Client: The target is a cation transporter from Pseudomonas, and the site is a patch of strands and neighbouring loops. The binder is a nanobody.

Target sequence: MRLHELPLAVQAGQVKSLELISLEGGTYILTAVTAGNPLSVKDDNGVVLRLRSVEHARDLLQGVPELPFQLVHAEAHDQMCGMPPAASEPLRVPIAMRSAW

Starting nanobody: QVQLVQSGGGLVQAGGSLRLSCAASVRNLSIILMGWYRQAPGKQRELVADIFSDGTTYYADSGKGRFTISRDNAKNTVYLQMNRLKPEDTAVYYCHALLYGGRTRDAWGQGTQVTVSS

This is the structural model for those sequences.
């Protein structure tokens, strides 16, 4: 789903929430949670957005109606460390879509 | 509910090629993306390449133009073709998957050693 399509998709109720996923190496990707599988958010050229920070994501989302927004830390080591899946579930934190300043 | 099994590491001379494979066994989960990270001794783990479920690819600068990521949807398998290998590519390569089944989570493969001799 391209970023410019996101406001209308949210208004139409097609998007339940947004997840900002923190990947290993300090990069973030943004996904739109739908009734089906989640959709990655892309630029106008069809390239998946790779964001530098939470604030970078908030800047891009200023034109998007507010909805549930979560920061997801995708760093899990359960397969490498032998830990149970429940013990290694990604950390999920509700965050505001708008800057508090 | 998820297991990532890697194959295809080893020792190769500089200028050579290797192909890494990662087969995902998933139950009641959909794959958002799969990809490869690598970690050399004393360094942080870094992204090499990934591929989203829609076929969109990304390559880190270190392997761009030399590495190709691909997937076989029928087998839930991702491949990394590494050409024109350099000693600097020596590392443990880890398969990574981002998954969805009501919530987003990830999984990692066991790692495979790639050693490029000069």
């Amino acid at each position: 789903m391209r970023l410019h399509e996101l406001p209308l998709a949210v208004q139409a109720g097609q998007v339940k929430s947004l997840e900002l996923i923190s990947l290993e190496g300090g990069t973030y990707i943004l996904t739109a949670v739908t009734a089906g599988n989640p959709l990655s958010v892309k630029d106008d050229n069809g390239v998946v957005l790779r964001l530098r920070s939470v604030e970078h994501a908030r800047d891009l989302l200023q034109g998007v109606p507010e909805l549930p927004f979560q920061l997801v830390h995708a760093e899990a080591h359960d397969q490498m460390c032998g830990m149970p899946p429940a013990a290694s579930e990604p950390l999920r934190v509700p965050i505001a879509m708008r800057s508090a300043w | 509910q998820v297991q990532l099994v890697q194959s295809g590491g080893g020792l190769v001379q500089a200028g050579g090629s290797l192909r890494l494979s990662c087969a995902a066994s998933v139950r009641n989960l959909s794959i958002i993306l799969m990809g490869w990270y690598r970690q050399a001794p004393g360094k942080q783990r870094e992204l090499v390449a990934d591929i989203f479920s829609d076929g969109t690819t990304y390559y880190a600068d270190s392997g761009k133009g030399r590495f190709t990521i691909s997937r076989d949807n029928a087998k839930n398998t991702v491949y990394l073709q590494m050409n024109r290998l350099k000693p600097e590519d020596t590392a443990v390569y880890y398969c990574h998957a981002l998954l969805y089944g009501g919530r987003t989570r990830d999984a990692w493969g066991q790692g495979t050693q790639v050693t490029v001799s000069s």

How do they meet?

Consultant: The complexes are modelled, and every outcome is a prediction drawn from them, not a measurement. Numbering runs sequentially along each chain, without an antibody scheme.

In the binder's CDR2 loop, Phe52 rests on target Ile29, Ser40 and Val48, while Asp50 and Asp54 form salt bridges with target Arg50 and Lys42. CDR3 covers target Ile21, Val72 and Ala74, CDR1 reaches target Asn37, and the framework meets target Glu24.

Client: The starting design is our reference until something betters it. The first candidate has threonine in place of Ile32, which grazes target Pro38 from CDR1, and histidine in place of Arg103, which forms a salt bridge from CDR3 to target Glu89. Does the pair help or hurt?

Consultant: It is predicted to help, and this becomes the reference. Thr32 still grazes Pro38, while His103 gives up the bridge and lies against target Arg92. Binder Val2 and Trp108 gain contact with target Ala87 and His77. Neither replacement can be credited alone.

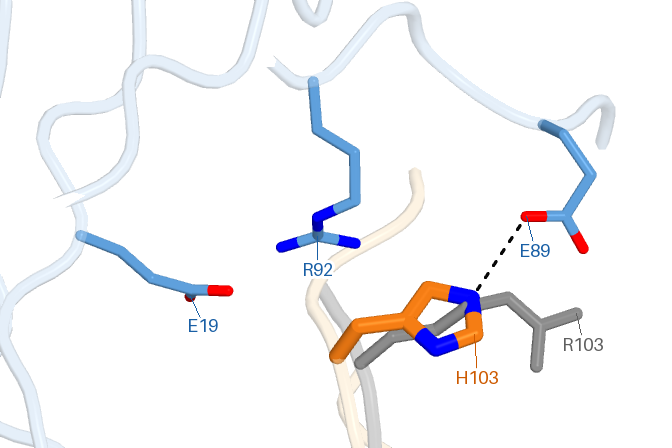
Histidine in place of Arg103 near target Glu19, Glu89 and Arg92, with the old side chain gray, the new one orange and target residues blue. Throughout, dashed lines are the polar contacts of just the one model drawn; the text follows the consensus of the predictions, so the two can differ.

Client: Binder Arg105, in CDR3, leans on target Pro90. Does glutamate in its place favour or disfavour binding?

Consultant: It disfavours predicted binding, so arginine stays. Glutamate still meets Pro90, but the new contacts of binder Val2 and Trp108 disappear. A negative charge may be unwelcome near target Glu89.

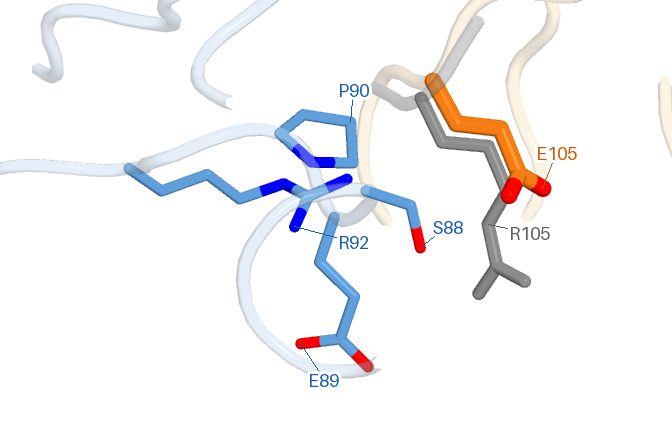
Glutamate in place of Arg105, with target Glu89, Pro90 and Arg92.

Client: Does proline in place of that same Arg105 give better affinity than the reference has?

Consultant: Yes, better predicted affinity, and proline is carried forward. The binder shifts, settling Pro105 against target Val72 and Leu91 and Trp108 against target Ala76, while His103 eases away from target Arg92. The nonpolar ring probably suits that hydrophobic patch, and its restricted backbone may steady the loop.

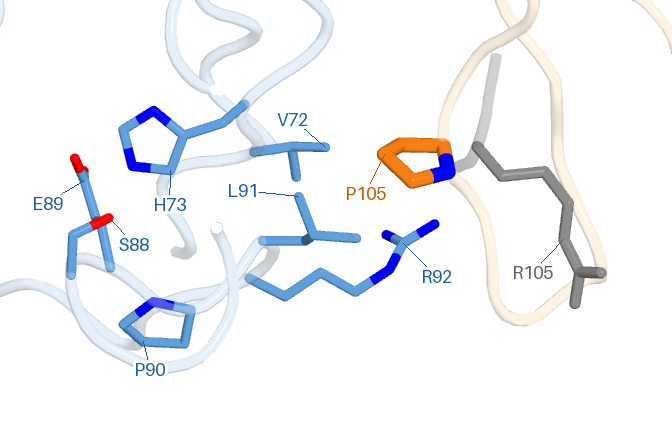
Proline in place of Arg105, with target Val72, Pro90 and Leu91.

Client: Binder Leu33, in CDR1, only brushes target Leu23 and Ile29. What would you anticipate from tyrosine in its place?

Consultant: A decline in predicted binding, so leucine stays. Tyrosine sits against target Leu23, and binder His96 against target Ala74. These added contacts do not explain the decline.

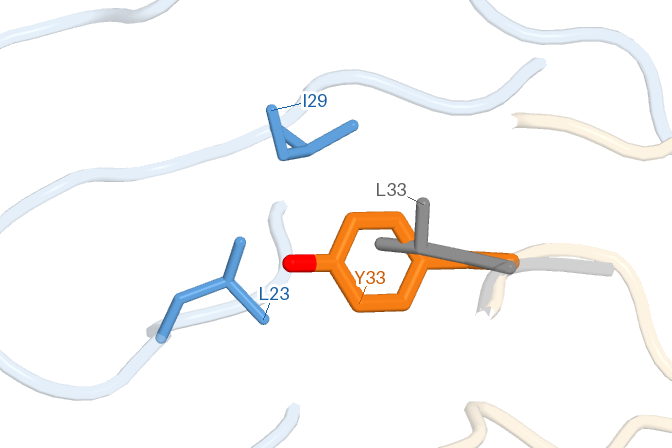
Tyrosine in place of Leu33, with target Leu23 and Ile29.

Client: Binder His103 now hardly reaches target Arg92. Does tyrosine in its place leave binding intact?

Consultant: Yes, predicted binding is essentially untouched, and the reference stands. A backbone hydrogen bond to Arg92 appears, and binder Leu33 meets target Leu23, without evident benefit.

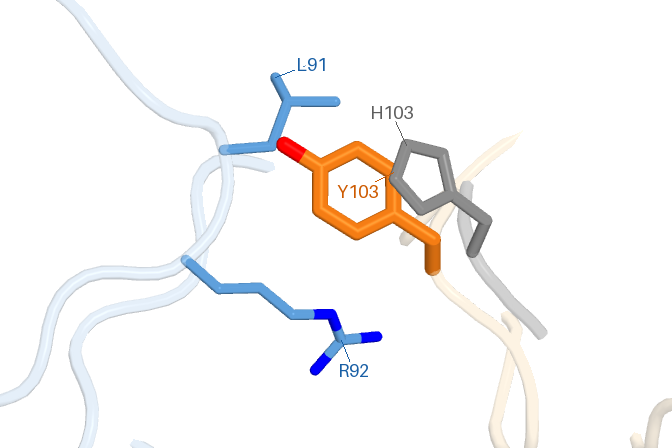
Tyrosine in place of His103, with target Leu91 and Arg92.

Client: Next come glycine in place of Ser30, which skims target Asn37 from CDR1, and tyrosine in place of Pro105, which rests on target Val72 and Leu91. Do they help or hurt?

Consultant: They hurt predicted binding badly and are dropped. Gly30 still skims Asn37, but the binder shifts, and Tyr105 only brushes target Pro90 and Arg92. Leaving the hydrophobic patch may outweigh new hydrogen bonds from binder Thr104 to target Glu19 and Arg92, though glycine could share the blame.

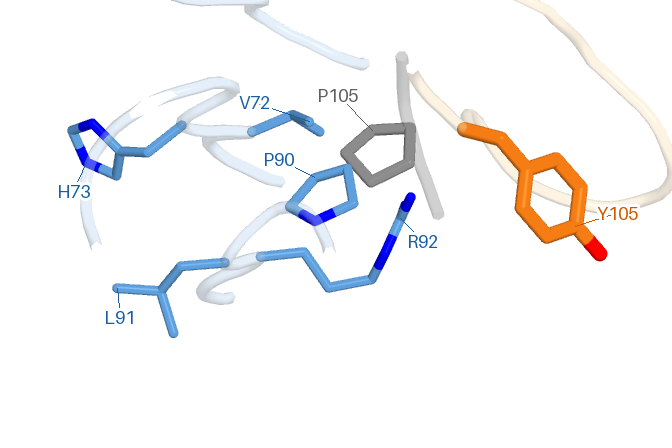
Tyrosine in place of Pro105, with target Val72, Pro90, Leu91 and Arg92.

Client: Does alanine in place of Ser30, at that light contact with target Asn37, favour or disfavour binding on its own?

Consultant: It strongly disfavours predicted binding, so serine stays. Alanine has no lasting contact with the target, but losing so faint a touch hardly explains so large a drop.

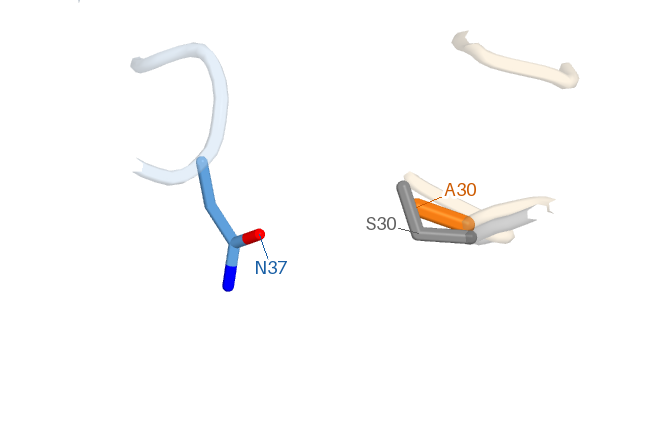
Alanine in place of Ser30, with target Asn37.

Client: Does valine in place of Pro105, against target Val72 and Leu91, give better affinity than the reference has?

Consultant: No, far poorer predicted affinity, and proline stays. This candidate cannot be placed reliably on the target. Valine is also small and nonpolar, which suggests that proline's ring shape or backbone constraint matters beyond hydrophobicity.

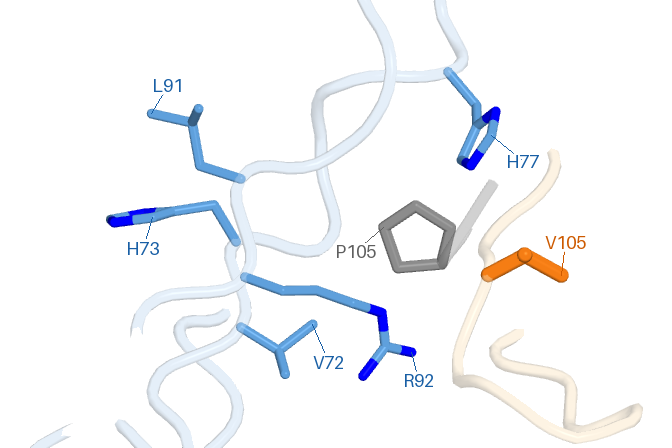
Valine in place of Pro105, with target Val72, His73 and Leu91.

Client: Binder Thr56, in CDR2, hydrogen-bonds to target Lys42 and lies against target Val48. What would you anticipate from proline in its place?

Consultant: An improvement in predicted binding, making this the reference. Pro56 keeps the Val48 contact and gives up the hydrogen bond. The contacts alone do not account for the gain; proline may hold CDR2 in a shape that fits.

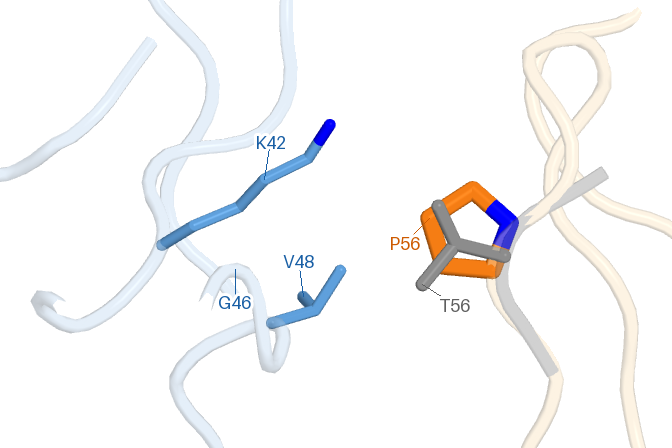
Proline in place of Thr56, with target Lys42, Gly46 and Val48.

Client: Take valine in place of Ser30, which in this reference hydrogen-bonds to target Asn37, with glutamate in place of Asp54, the partner of target Lys42. Is binding left intact?

Consultant: Yes, essentially untouched in the prediction, so the reference stands. Val30 merely grazes Asn37. Glu54 keeps the salt bridge and adds a hydrogen bond to target Ser40, while binder Arg45 stops resting on target Glu24. Preserving the negative charge probably makes the longer side chain acceptable.

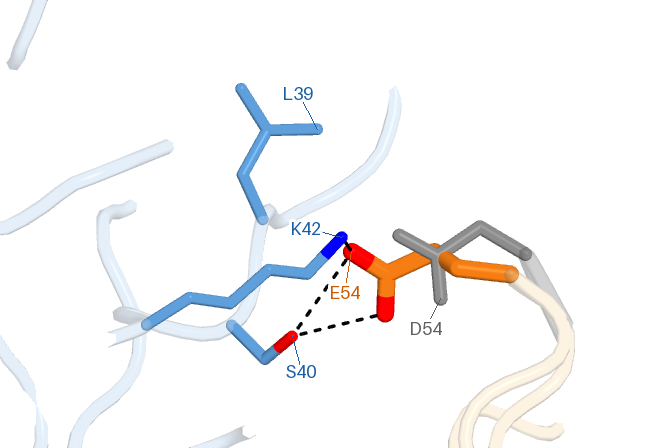
Glutamate in place of Asp54, with target Ser40 and Lys42.

Client: Does tryptophan in place of Pro56, which sits on target Val48, help or hurt?

Consultant: It is predicted to hurt severely, and proline stays. No dependable arrangement of the complex emerges. The bulky ring may not fit where threonine and proline do, or the loop may lose its shape.

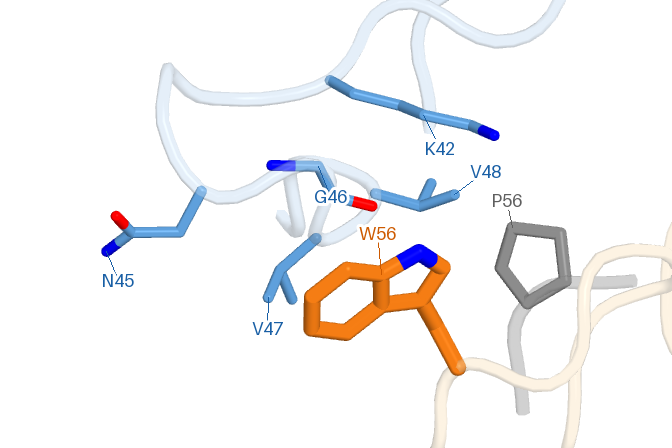
Tryptophan in place of Pro56, with target Lys42, Asn45 and Val48.

Client: Binder Leu98, in CDR3, contacts target Ile21. Comment on whether phenylalanine in its place favours or disfavours binding.

Consultant: It heavily disfavours modelled binding, so leucine stays. The ring reaches target Ile21, Leu23, Val72 and Ala74, and some contacts form elsewhere. However, binder His96 loses its hydrogen bond to the backbone of target Ala74, and binder Trp108 comes off target Glu75. The extra bulk may disturb its neighbours: touching more residues need not mean fitting better.

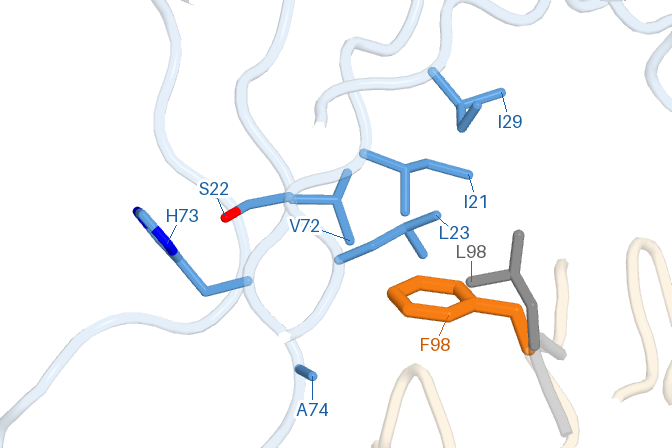
Phenylalanine in place of Leu98, with target Ile21, Leu23, Val72 and Ala74.

Client: Consider asparagine in place of Asp54, which pairs with target Lys42, plus tryptophan in place of Pro105, on target Val72 and Leu91. Is affinity better than the reference's?

Consultant: No, computed affinity is far poorer, and neither is kept. The binder's position is too uncertain to read contacts from. Asparagine removes the salt bridge's negative charge and tryptophan puts bulk where a compact ring was, so either or both could be responsible.

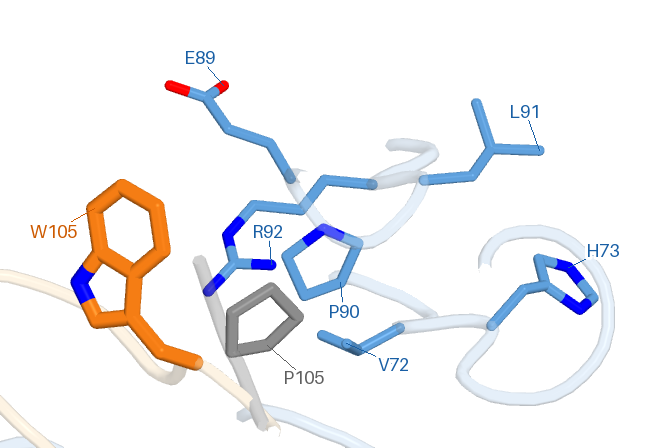
Tryptophan in place of Pro105, with target Val72, Pro90 and Leu91.

Client: With binder Pro56 now present, what would you anticipate from tyrosine in place of Leu33, still just brushing target Leu23 and Ile29?

Consultant: Essentially no predicted change, and the reference stands. Tyrosine again meets target Leu23, as does binder Leu98, but binder Ser30 loses its hydrogen bond to target Asn37, and binder Tyr100 leaves target Val33. Gains and losses may cancel. The earlier decline suggests that this replacement's cost depends on its background.

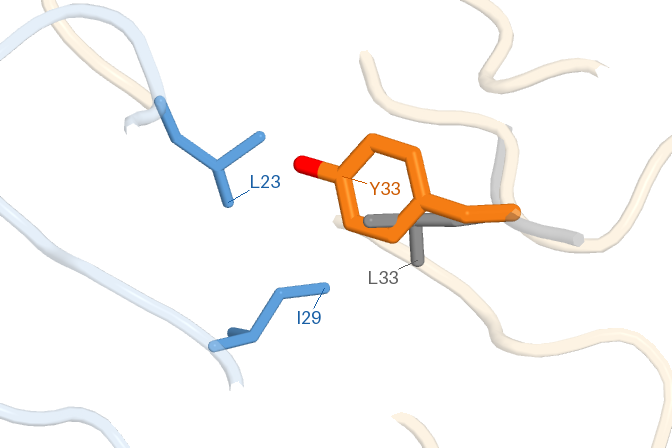
Tyrosine in place of Leu33, beside target Leu23 and Ile29.

Client: Another candidate has glutamine in place of Tyr58, which lies against target Arg50 from CDR2, and asparagine in place of Pro105, on target Val72 and Leu91. Does that leave binding intact?

Consultant: No, it greatly impairs predicted binding and is dropped. Gln58 keeps the Arg50 contact and adds a hydrogen bond. The binder shifts, Asn105 moves to target Pro90 and hydrogen-bonds to target Arg92, and binder His96 and Trp108 lose contacts along target Ala74 to Ala76. Losing proline is a plausible cause, but its effect is not isolated here.

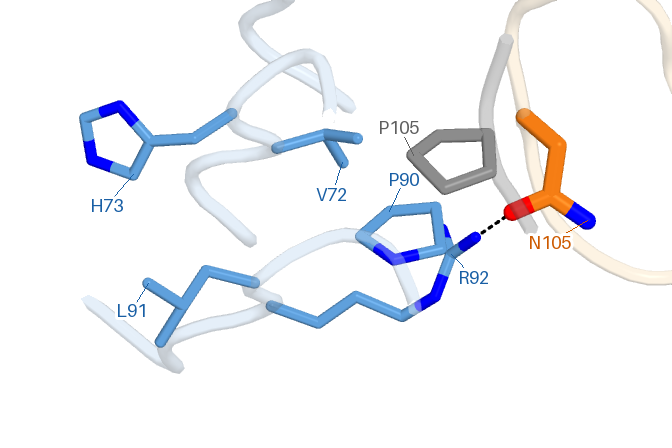
Asparagine in place of Pro105, with target Val72, Pro90, Leu91 and Arg92.

Client: Does valine alone in place of Ser30, the hydrogen-bond partner of target Asn37, favour or disfavour binding?

Consultant: It is predicted to do neither, so serine stays. Valine only skims Asn37, so the hydrogen bond looks dispensable here. Why alanine fares so badly in the earlier reference remains unexplained.

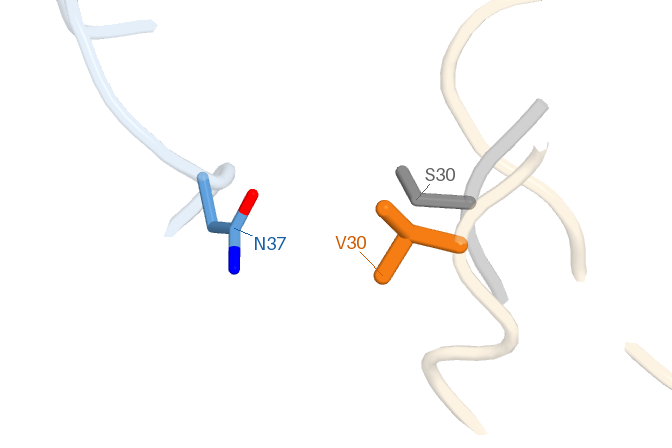
Valine in place of Ser30, with target Asn37.

Client: Binder Phe52 rests on target Ile29, Ser40 and Val48. Is arginine in its place favourable or unfavourable?

Consultant: Highly unfavourable for predicted binding, and phenylalanine stays. No trustworthy placement emerges. A flexible, charged side chain is probably a poor substitute for an aromatic ring on this largely nonpolar patch, especially near positively charged target Lys42 and Arg50.

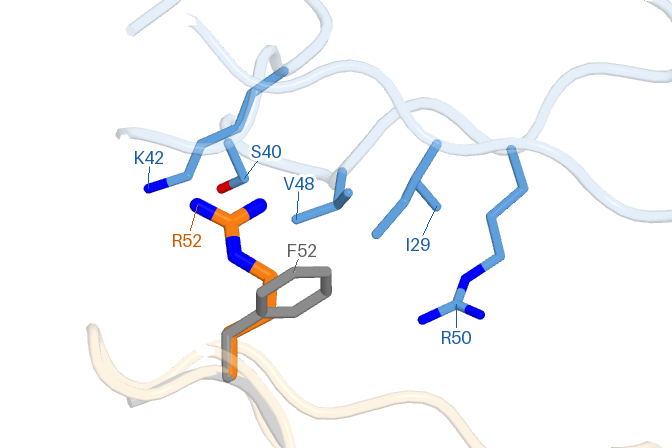
Arginine in place of Phe52, overlaid on the earlier design's pose, with target Ile29, Ser40, Lys42, Val48 and Arg50.

Client: Does lysine in place of His103, which hardly reaches target Arg92, give better affinity than the reference has?

Consultant: No, about equal predicted affinity, and histidine stays. Lysine just grazes target Leu91 and Arg92. With histidine, tyrosine and lysine faring alike, this side chain seems peripheral once Pro105 is present.

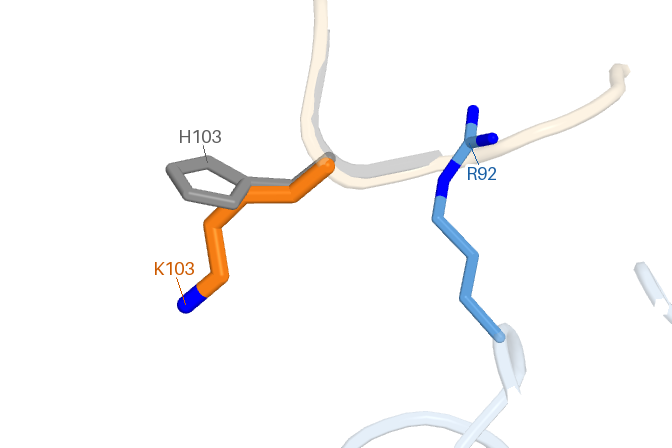
Lysine in place of His103, with target Arg92.

Client: Which design is best overall?

Consultant: The one carrying Thr32, Pro56, His103 and Pro105. Its predicted binding is far better than the starting design's, with moderate confidence in the modelled interface.

Final nanobody: QVQLVQSGGGLVQAGGSLRLSCAASVRNLSITLMGWYRQAPGKQRELVADIFSDGPTYYADSGKGRFTISRDNAKNTVYLQMNRLKPEDTAVYYCHALLYGGHTPDAWGQGTQVTVSS

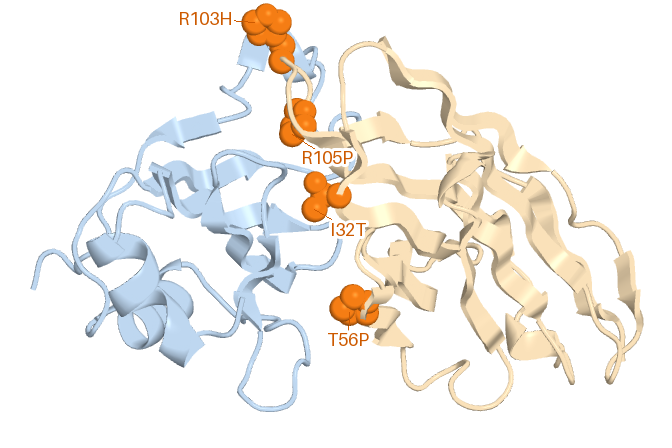
The whole final complex, with the target pale blue, the binder pale orange and side chains that differ from the start as orange spheres.

Client: What does this target want from a binder?

Consultant: The predictions favour compact, rigid residues on its hydrophobic patches: binder Pro105 against target Val72 and Leu91, and binder Pro56 against target Val48. Each brings a gain as a single replacement. They also favour keeping the binder's aromatic Phe52 over target Ile29 and Val48, and its moderately sized Leu98 on target Ile21.

Around these, acidic binder residues at 50 and 54 pair with target Arg50 and Lys42, and the framework's Tyr37, Arg45 and Trp108 meet target Glu24, though no candidate isolates their worth. Binder position 103 is permissive, position 30 accepts serine or valine, and tyrosine at 33 offers no gain.

The predictions argue against alanine at binder position 30, arginine at 52, bulky aromatics at 56 or 98, and giving up proline at 105. On this surface, they appear to reward fit and loop shape more than extra contacts.